# Side-chain changes in a minibinder against a putative enzyme related to lactoylglutathione lyase from Actinomycetes

Target sequence: MNVFIPVEDVGKAIEFYGLPVRFRDGDRFALLEGGIGLAGPDEHLTGSTAVCLKTEDLARAVQDLLDRGGALVRGPEAGPHETRAVLRDPSGNLFVLYSPGGSR

Starting binder sequence: SKEIDRLIRAVDDAQNELIRVMEVVSKKANGLIDFFKGISPSLEQQARQALMGFRMPSMNHMQTLDDIKDELRAIRDQ

The two are predicted to dock like this:
């Protein structure tokens, strides 16, 4: 997943974006072609659209970014399939860092 | 007809909103590209990939909407 988009209605958002659906979990979430994740009200990780980035060492990546002017907004915390954190860059943009497979 | 013109306008409105979303994503991704520069080449590359992964399918959808408008114009003119 490359972009996380919180939406009010997943079905209407699918119709608006008009992209092939790769995976859908009812009204909770849909993954579209291009790595576009549409999250319904129960699955809002952020309050706004956020870029999602993968790291193999979440704790180190978070610390490196904090040292360079980033801000930690949420986490690190466990998700369904990953460990994740929400950060802001120095301009205030929210983004998500995640480390997949943390539950081996 | 007036109804067909209304449909064309609705497609225009959807295209404009999609453009606005693409601009938001582009601004966020470019900000992250700049932030990660000199910190993490891996995160920088991923931010570039997120931008491209969003823009390409969205531009394809814009073309589909353009084609729909052309079809509606053809119906209106017949």
């Amino acid at each position: 997943m490359n972009v996380f988009i919180p939406v009010e209605d997943v079905g209407k958002a699918i119709e608006f974006y008009g992209l092939p659906v790769r995976f859908r979990d009812g009204d909770r979430f849909a993954l579209l072609e291009g790595g576009i994740g549409l999250a319904g009200p129960d699955e809002h990780l952020t309050g706004s659209t956020a870029v999602c980035l993968k790291t193999e060492d979440l704790a180190r990546a978070v610390q490196d970014l904090l040292d360079r002017g980033g801000a930690l907004v949420r986490g690190p915390e466990a998700g369904p399939h990953e460990t994740r954190a929400v950060l802001r860059d120095p301009s205030g943009n929210l983004f998500v860092l995640y480390s997949p497979g943390g539950s081996r | 007809s007036k109804e067909i013109d209304r449909l064309i306008r609705a497609v225009d409105d959807a295209q404009n909103e999609l453009i606005r979303v693409m601009e938001v994503v582009s601004k966020k991704a470019n900000g992250l590209i700049d932030f990660f520069k000199g910190i993490s080449p891996s995160l920088e590359q991923q931010a570039r990939q997120a931008l491209m992964g969003f823009r390409m399918p969205s531009m394809n959808h814009m073309q589909t909407l353009d084609d729909i408008k052309d079809e509606l114009r053809a119906i209106r003119d017949q």

All structures and outcomes here are computed rather than measured, so every statement about binding is a prediction.

## Trial 1. F36K

The starting binder serves as the template, the design that a variant is built on and compared with. F36K replaces a helix 1 phenylalanine that rests against target L53, L65 and F95. The variant underperforms the template in silico by a wide margin and cannot be placed reliably on the target. Burying a charge among these nonpolar side chains is probably too costly.

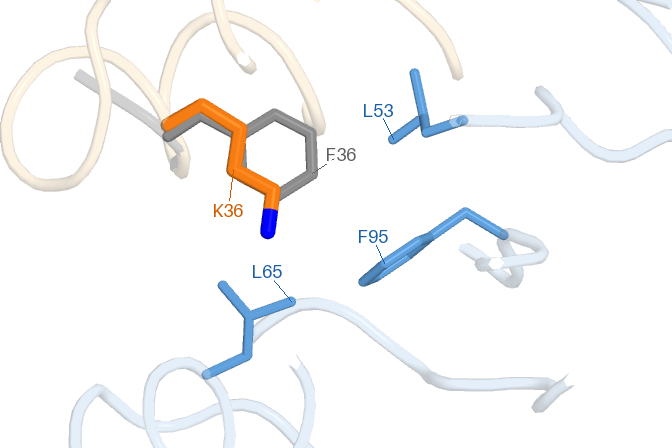
F36K laid onto the template's pose near target L53, L65 and F95, with the old side chain gray, the new one orange and target residues blue. Here and below, any dashes link polar atoms that lie close in one sampled model; the text counts only contacts that most of the models share.

## Trial 2. G53A

G53A adds a methyl group in helix 2, where the glycine only grazes target G34. The computed result is level with the template, which is kept. Alanine does meet target G34, but binder L18 loses target F16 and binder F54 loses target Y17, perhaps offsetting the gain.

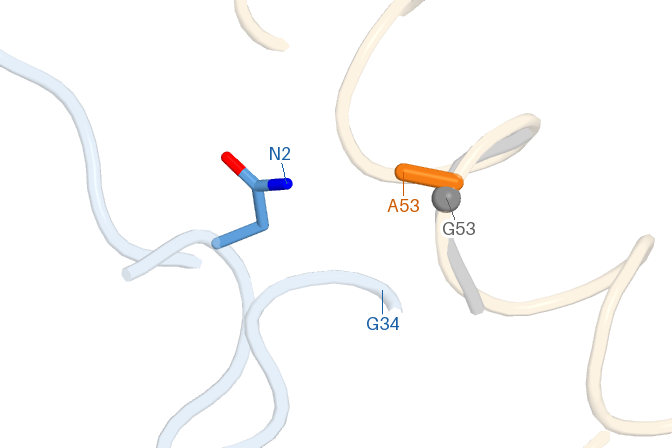
G53A beside target N2 and G34.

## Trial 3. V21I and V25W

V21I and V25W enlarge helix 1 valines that touch target Y17 and V3, respectively. In silico, the pair underperforms severely. No dependable binding mode emerges. The bulky tryptophan may hold the helix off the surface, although its effect cannot be separated from that of the isoleucine.

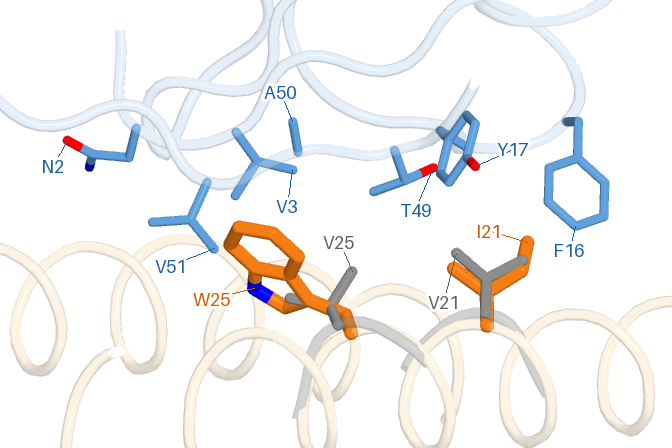
V21I and V25W laid onto the template's pose, near target residues including V3, F16 and Y17.

## Trial 4. H61F

H61F alters a helix 2 histidine that hydrogen-bonds to the backbone of target F16 and lies against target Y17 and G18. This change greatly underperforms in silico, leaving the binder's placement uncertain. Phenylalanine keeps a flat ring but cannot make the hydrogen bond, which suggests that the site needs a polar partner.

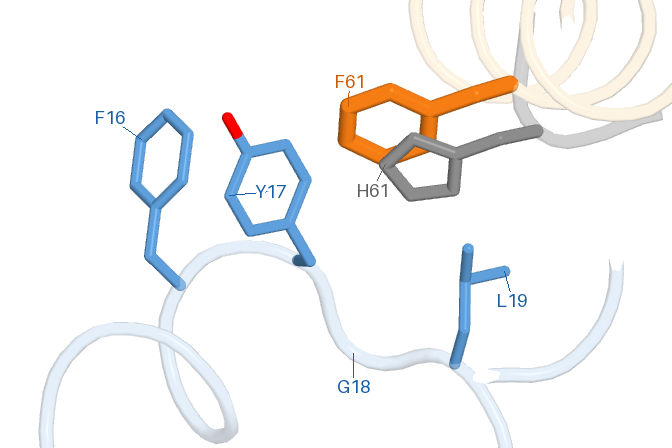
H61F with target F16, Y17, G18 and L19.

## Trial 5. P41S

P41S changes a proline at the beginning of helix 2 that has no persistent contact with the target. The variant outperforms the template in silico and takes its place. Serine makes no lasting contact either, so the interface does not explain the gain. A less constrained backbone might let the helix settle more favorably.

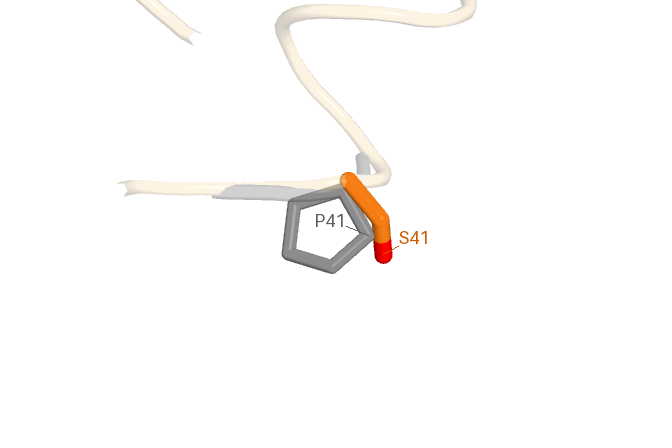
P41S, with no target residue near enough to be drawn.

## Trial 6. H61R

H61R puts arginine in place of the histidine that bonds to the backbone of target F16 and touches target Y17 and G18. It outperforms in silico and joins S41 in the template. Arginine preserves those interactions and adds a hydrogen bond to the backbone of target E15. Its long side chain, tipped with hydrogen-bond donors, seems well suited to reaching the carbonyl oxygens at the end of this target helix.

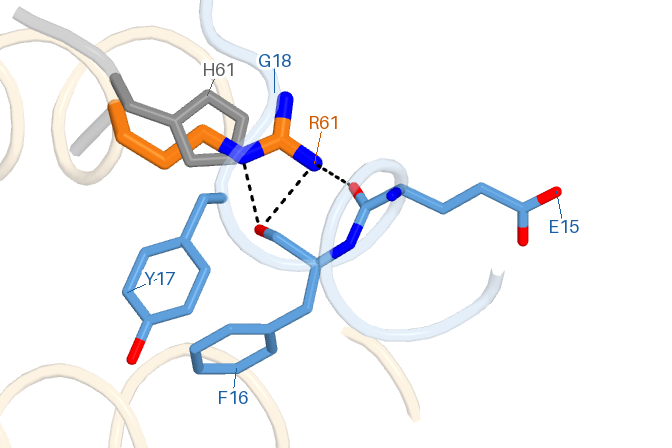
H61R with target E15, F16, Y17 and G18.

## Trial 7. F35I and L43A

F35I shrinks a helix 1 residue that contacts target L65, R68, D89, P90 and F95, while L43A shortens a helix 2 residue that touches target L65. Together they underperform in silico. The binder adopts a different pose, in which neither new side chain stays in touch with the target. Lost nonpolar surface is a likely cause, though the share of each change is unknown.

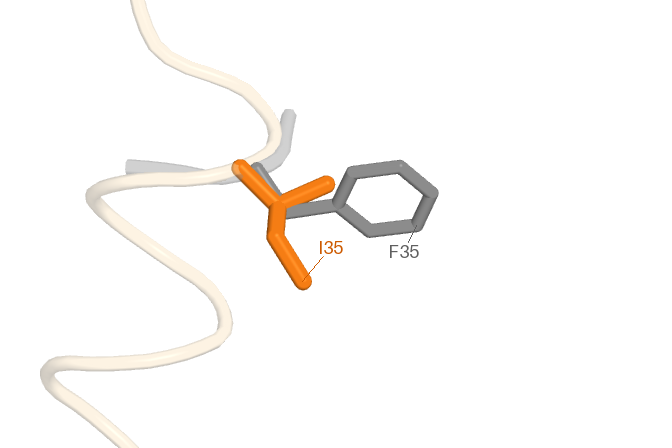
F35I, with the template laid onto the variant's pose and no target residue near enough to be drawn.

## Trial 8. I39E

I39E introduces an acid into the loop between the helices, where the isoleucine leans on target R68. The template stays, as this variant underperforms in silico. Glutamate forms no lasting salt bridge with the arginine, and the backbone of binder G38 loses its hydrogen bond to it. New contacts from binder V24 to target T49 and binder L43 to target L53 do not compensate. Nonpolar packing along target R68 apparently helps to position the loop.

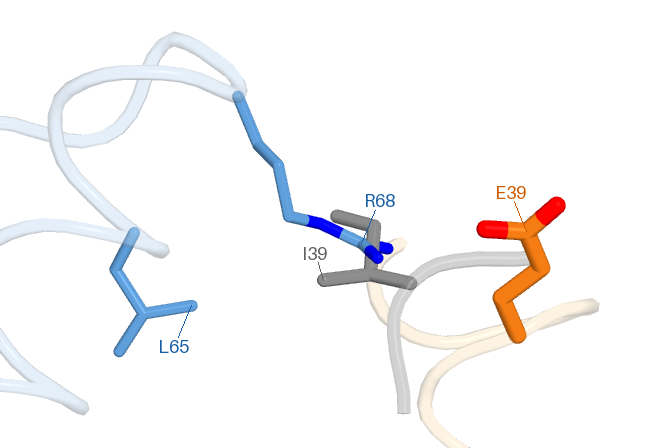
I39E near target L65 and R68.

## Trial 9. K28T and P57A

K28T shortens a helix 1 lysine that touches and hydrogen-bonds with target T49 and N93. P57A replaces a helix 2 proline lying against target L19. The combination outperforms in silico, and both changes enter the template.

Threonine only brushes target T49, V51, N93 and L94, while alanine keeps the contact with target L19. Binder L32 now reaches target N93, and binder L43 reaches target L53. Removing a mid-helix proline may regularize helix 2, or the shorter residue at 28 may let helix 1 sit closer. Neither change can be credited alone.

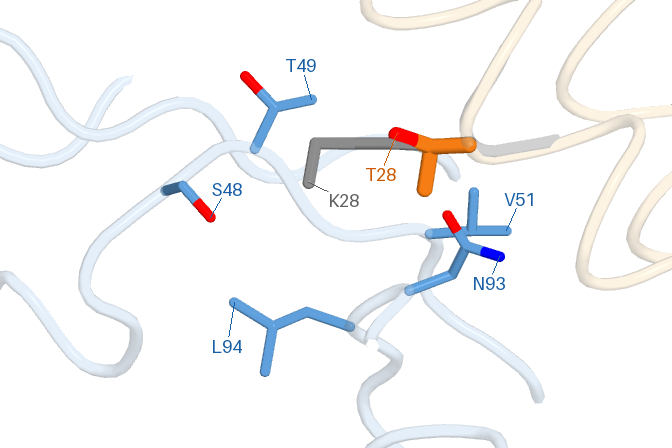
K28T with target S48, T49, V51, N93 and L94.

## Trial 10. D5N

D5N removes a negative charge early in helix 1, at a residue that does not engage the target. Performance in silico is essentially unchanged, and D5 is retained. Asparagine also stays clear of the target, consistent with a position outside the interface.

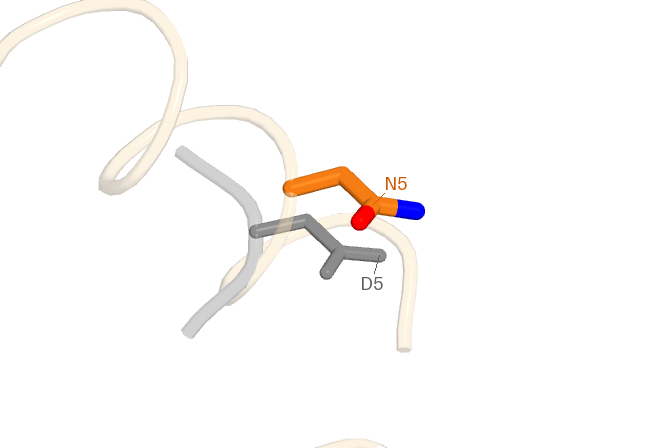
D5N, with no target residue within drawing range.

## Trial 11. R61N

R61N shortens the arginine that, in the present template, hydrogen-bonds to the backbone of target E15, F16 and Y17 and rests against target Y17 and G18. The variant underperforms heavily in silico. Asparagine holds only the bond to target Y17, while binder L18 loses target F16 and binder F35 loses target F95. Taken with histidine and phenylalanine, this implies that the site needs both hydrogen bonding and enough size to reach and cover the backbone.

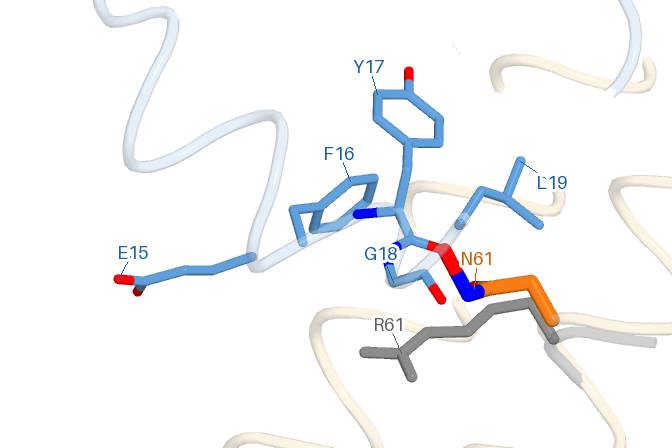
R61N with target E15, F16, Y17, G18 and L19.

## Trial 12. F54E

F54E places an acid in helix 2, where the ring contacts target V3, Y17 and I36. It underperforms the template in silico. Glutamate still touches target V3 and I36 but not Y17. Elsewhere, binder E17, V21 and I39 gain contacts, while binder L18, L32 and F35 lose some. A carboxylate is probably a poor match for this largely nonpolar patch.

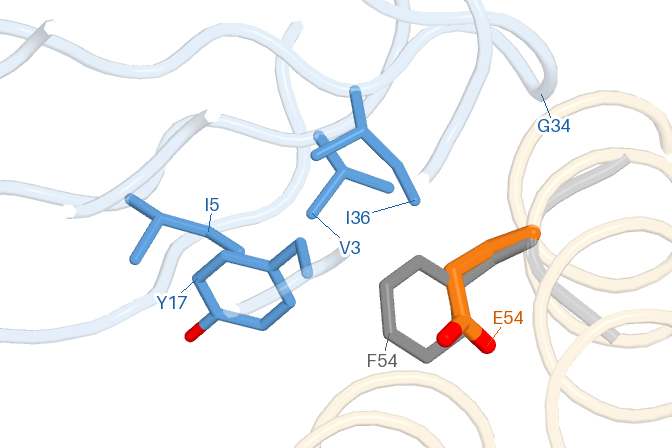
F54E among target V3, I5, Y17, G34 and I36.

## Trial 13. F54S

F54S exchanges the same ring, set against target V3, Y17 and I36, for a small, neutral side chain. In silico, this change also underperforms. Serine merely skims target V3 and G34, and the contacts of binder L18 with target F16 and binder F35 with target F95 disappear. Since charged and neutral replacements both fall short, the missing hydrophobic bulk is the likely common cause.

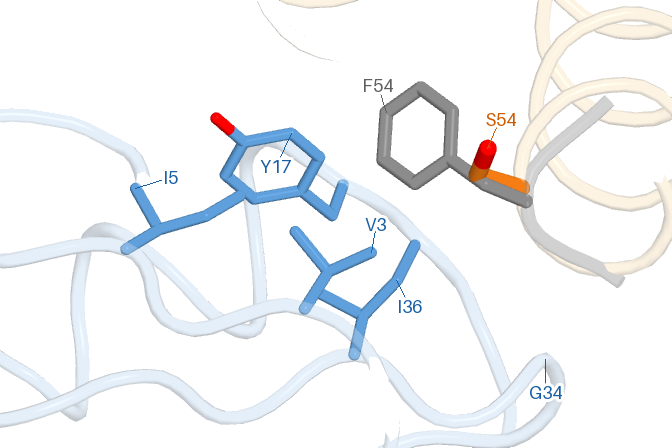
F54S among target V3, I5, Y17, G34 and I36.

## Trial 14. F36S

F36S removes the helix 1 ring that sits against target L53, L65 and F95. The variant underperforms by a large margin in silico. Serine does not hold on to the target. Binder L32 loses target D89 and N93, while binder K27 hydrogen-bonds to target N93 and binder T28 settles against target V51 and N93. Emptying the nonpolar site appears to shift helix 1 into a less favorable arrangement.

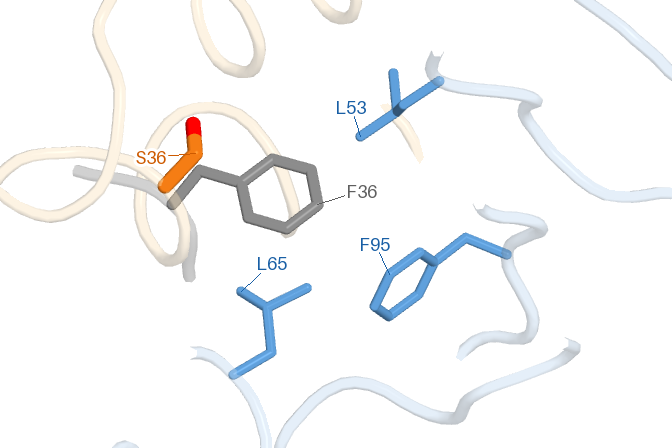
F36S with target L53, L65 and F95.

## Trial 15. F36W

F36W offers a larger aromatic group in place of the phenylalanine contacting target L53, L65 and F95. The computed comparison has it underperforming the template. Tryptophan lies against target A61 and D64 instead. Binder K27, T28 and L32 rearrange their contacts as they do with serine, and binder L18 loses target F16. The indole seems too large for the original site, so hydrophobicity alone is not enough.

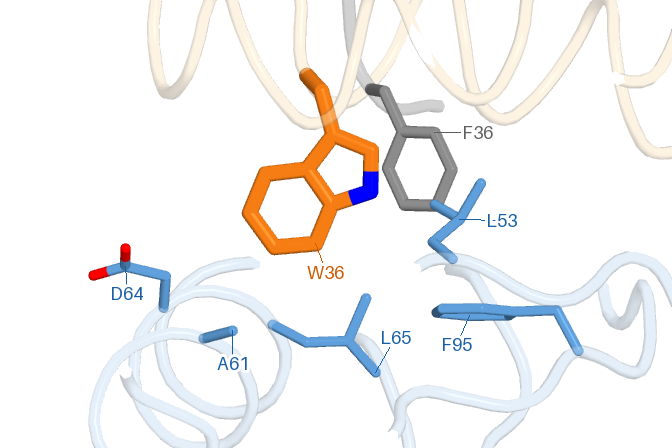
F36W with target L53, A61, D64, L65 and F95.

## Trial 16. T28G

T28G strips the side chain from a helix 1 residue in light contact with target T49, V51, N93 and L94. The glycine variant underperforms in silico. Only a faint contact with target N93 remains, and binder F35 parts from target F95. Glycine may destabilize the helix, or even the loose fit of threonine may help to seat it.

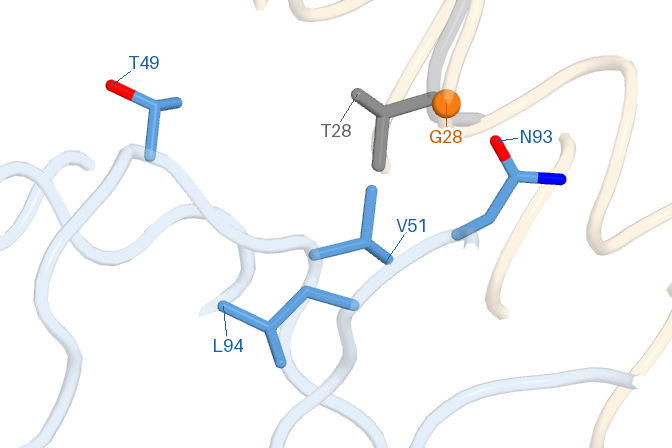
T28G near target T49, V51, N93 and L94.

## Trial 17. L18M

L18M changes a helix 1 leucine nestled against target F16 and Y17. The variant matches the template in silico, and leucine is kept. Methionine touches the same aromatic residues, suggesting that a flexible nonpolar side chain of similar size serves equally well.

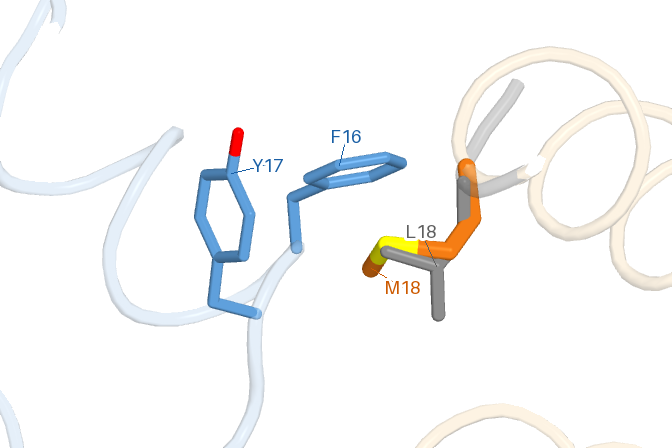
L18M against target F16 and Y17.

## Trial 18. A47P

A47P puts proline within helix 2, where the alanine makes only glancing contact with target V51 and L53. It sharply underperforms in silico, and no trustworthy complex is predicted. Proline lacks the backbone NH that a helix needs and probably distorts the stretch carrying the interface residues L43, Q46 and A50 of the binder.

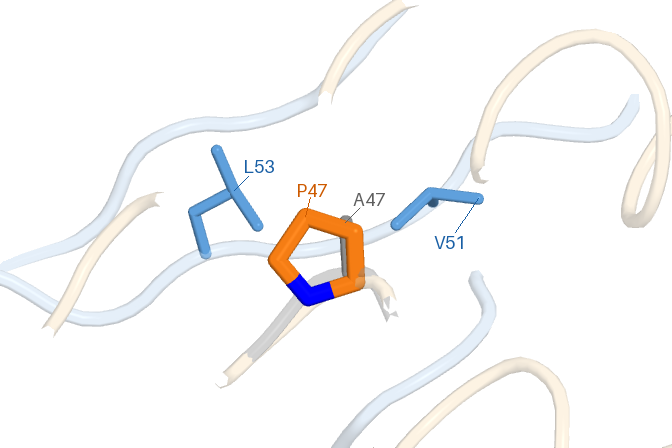
A47P near target V51 and L53.

## Trial 19. L18F and F36N

L18F enlarges the leucine touching target F16 and Y17, and F36N makes a polar residue of the phenylalanine touching target L53, L65 and F95. The double change underperforms in silico and is not adopted. Binder F18 contacts target Y17 and L19, while binder N36 leaves the nonpolar site and hydrogen-bonds to target R68. Binder K27, T28 and L32 again exchange contacts, and binder F35 loses target F95. The other results at 36 make F36N the likelier cause, but L18F is not tested alone.

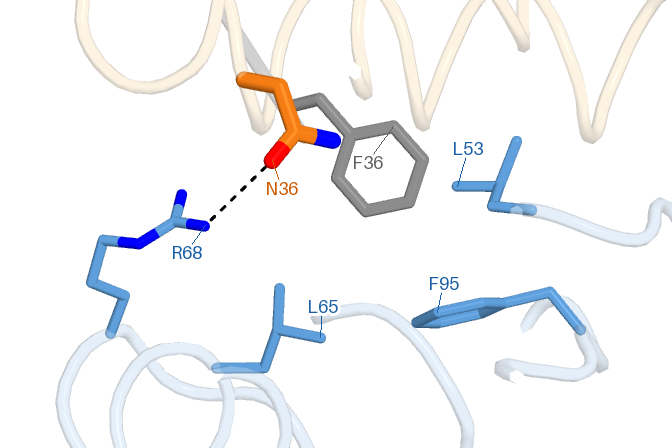
F36N with target L53, L65, R68 and F95.

## The final design and what the target favors

The best design is the template from trial 9, carrying K28T, P41S, P57A and H61R. It far outperforms the starting binder in silico, and its interface is predicted with confidence.

Final binder sequence: SKEIDRLIRAVDDAQNELIRVMEVVSKTANGLIDFFKGISSSLEQQARQALMGFRMASMNRMQTLDDIKDELRAIRDQ

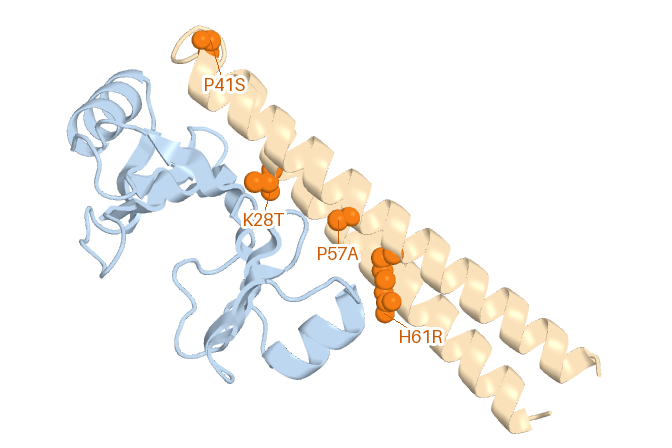
The final complex, with the target pale blue, the binder pale orange and the side chains that differ from the start as orange spheres.

The predictions favor a mostly nonpolar interface. Binder position 36 calls for phenylalanine against target L53, L65 and F95, since the charged, small and larger replacements all fare worse. Binder L32, F35 and L43 extend this cluster, and nonpolar I39 is preferred to an acid beside target R68. A second patch favors phenylalanine at binder 54, against target V3, Y17 and I36, and accepts leucine or methionine at binder 18, against target F16 and Y17.

The clearest polar preference is at binder 61, where a long donor, arginine, reaches the backbone of target E15, F16 and Y17. Binder G38 and Q46 also make hydrogen bonds, to target R68 and K54 respectively, though neither is varied. Serine is favored over proline at binder 41, and T28 and A57 are supported as a pair.

The predictions argue against charged or small polar residues in either nonpolar patch, shrinking binder 35 and 43 together, and enlarging binder 21 and 25 together. They also disfavor glycine at binder 28, proline at binder 47, and any side chain at binder 61 that is too short or unable to form hydrogen bonds.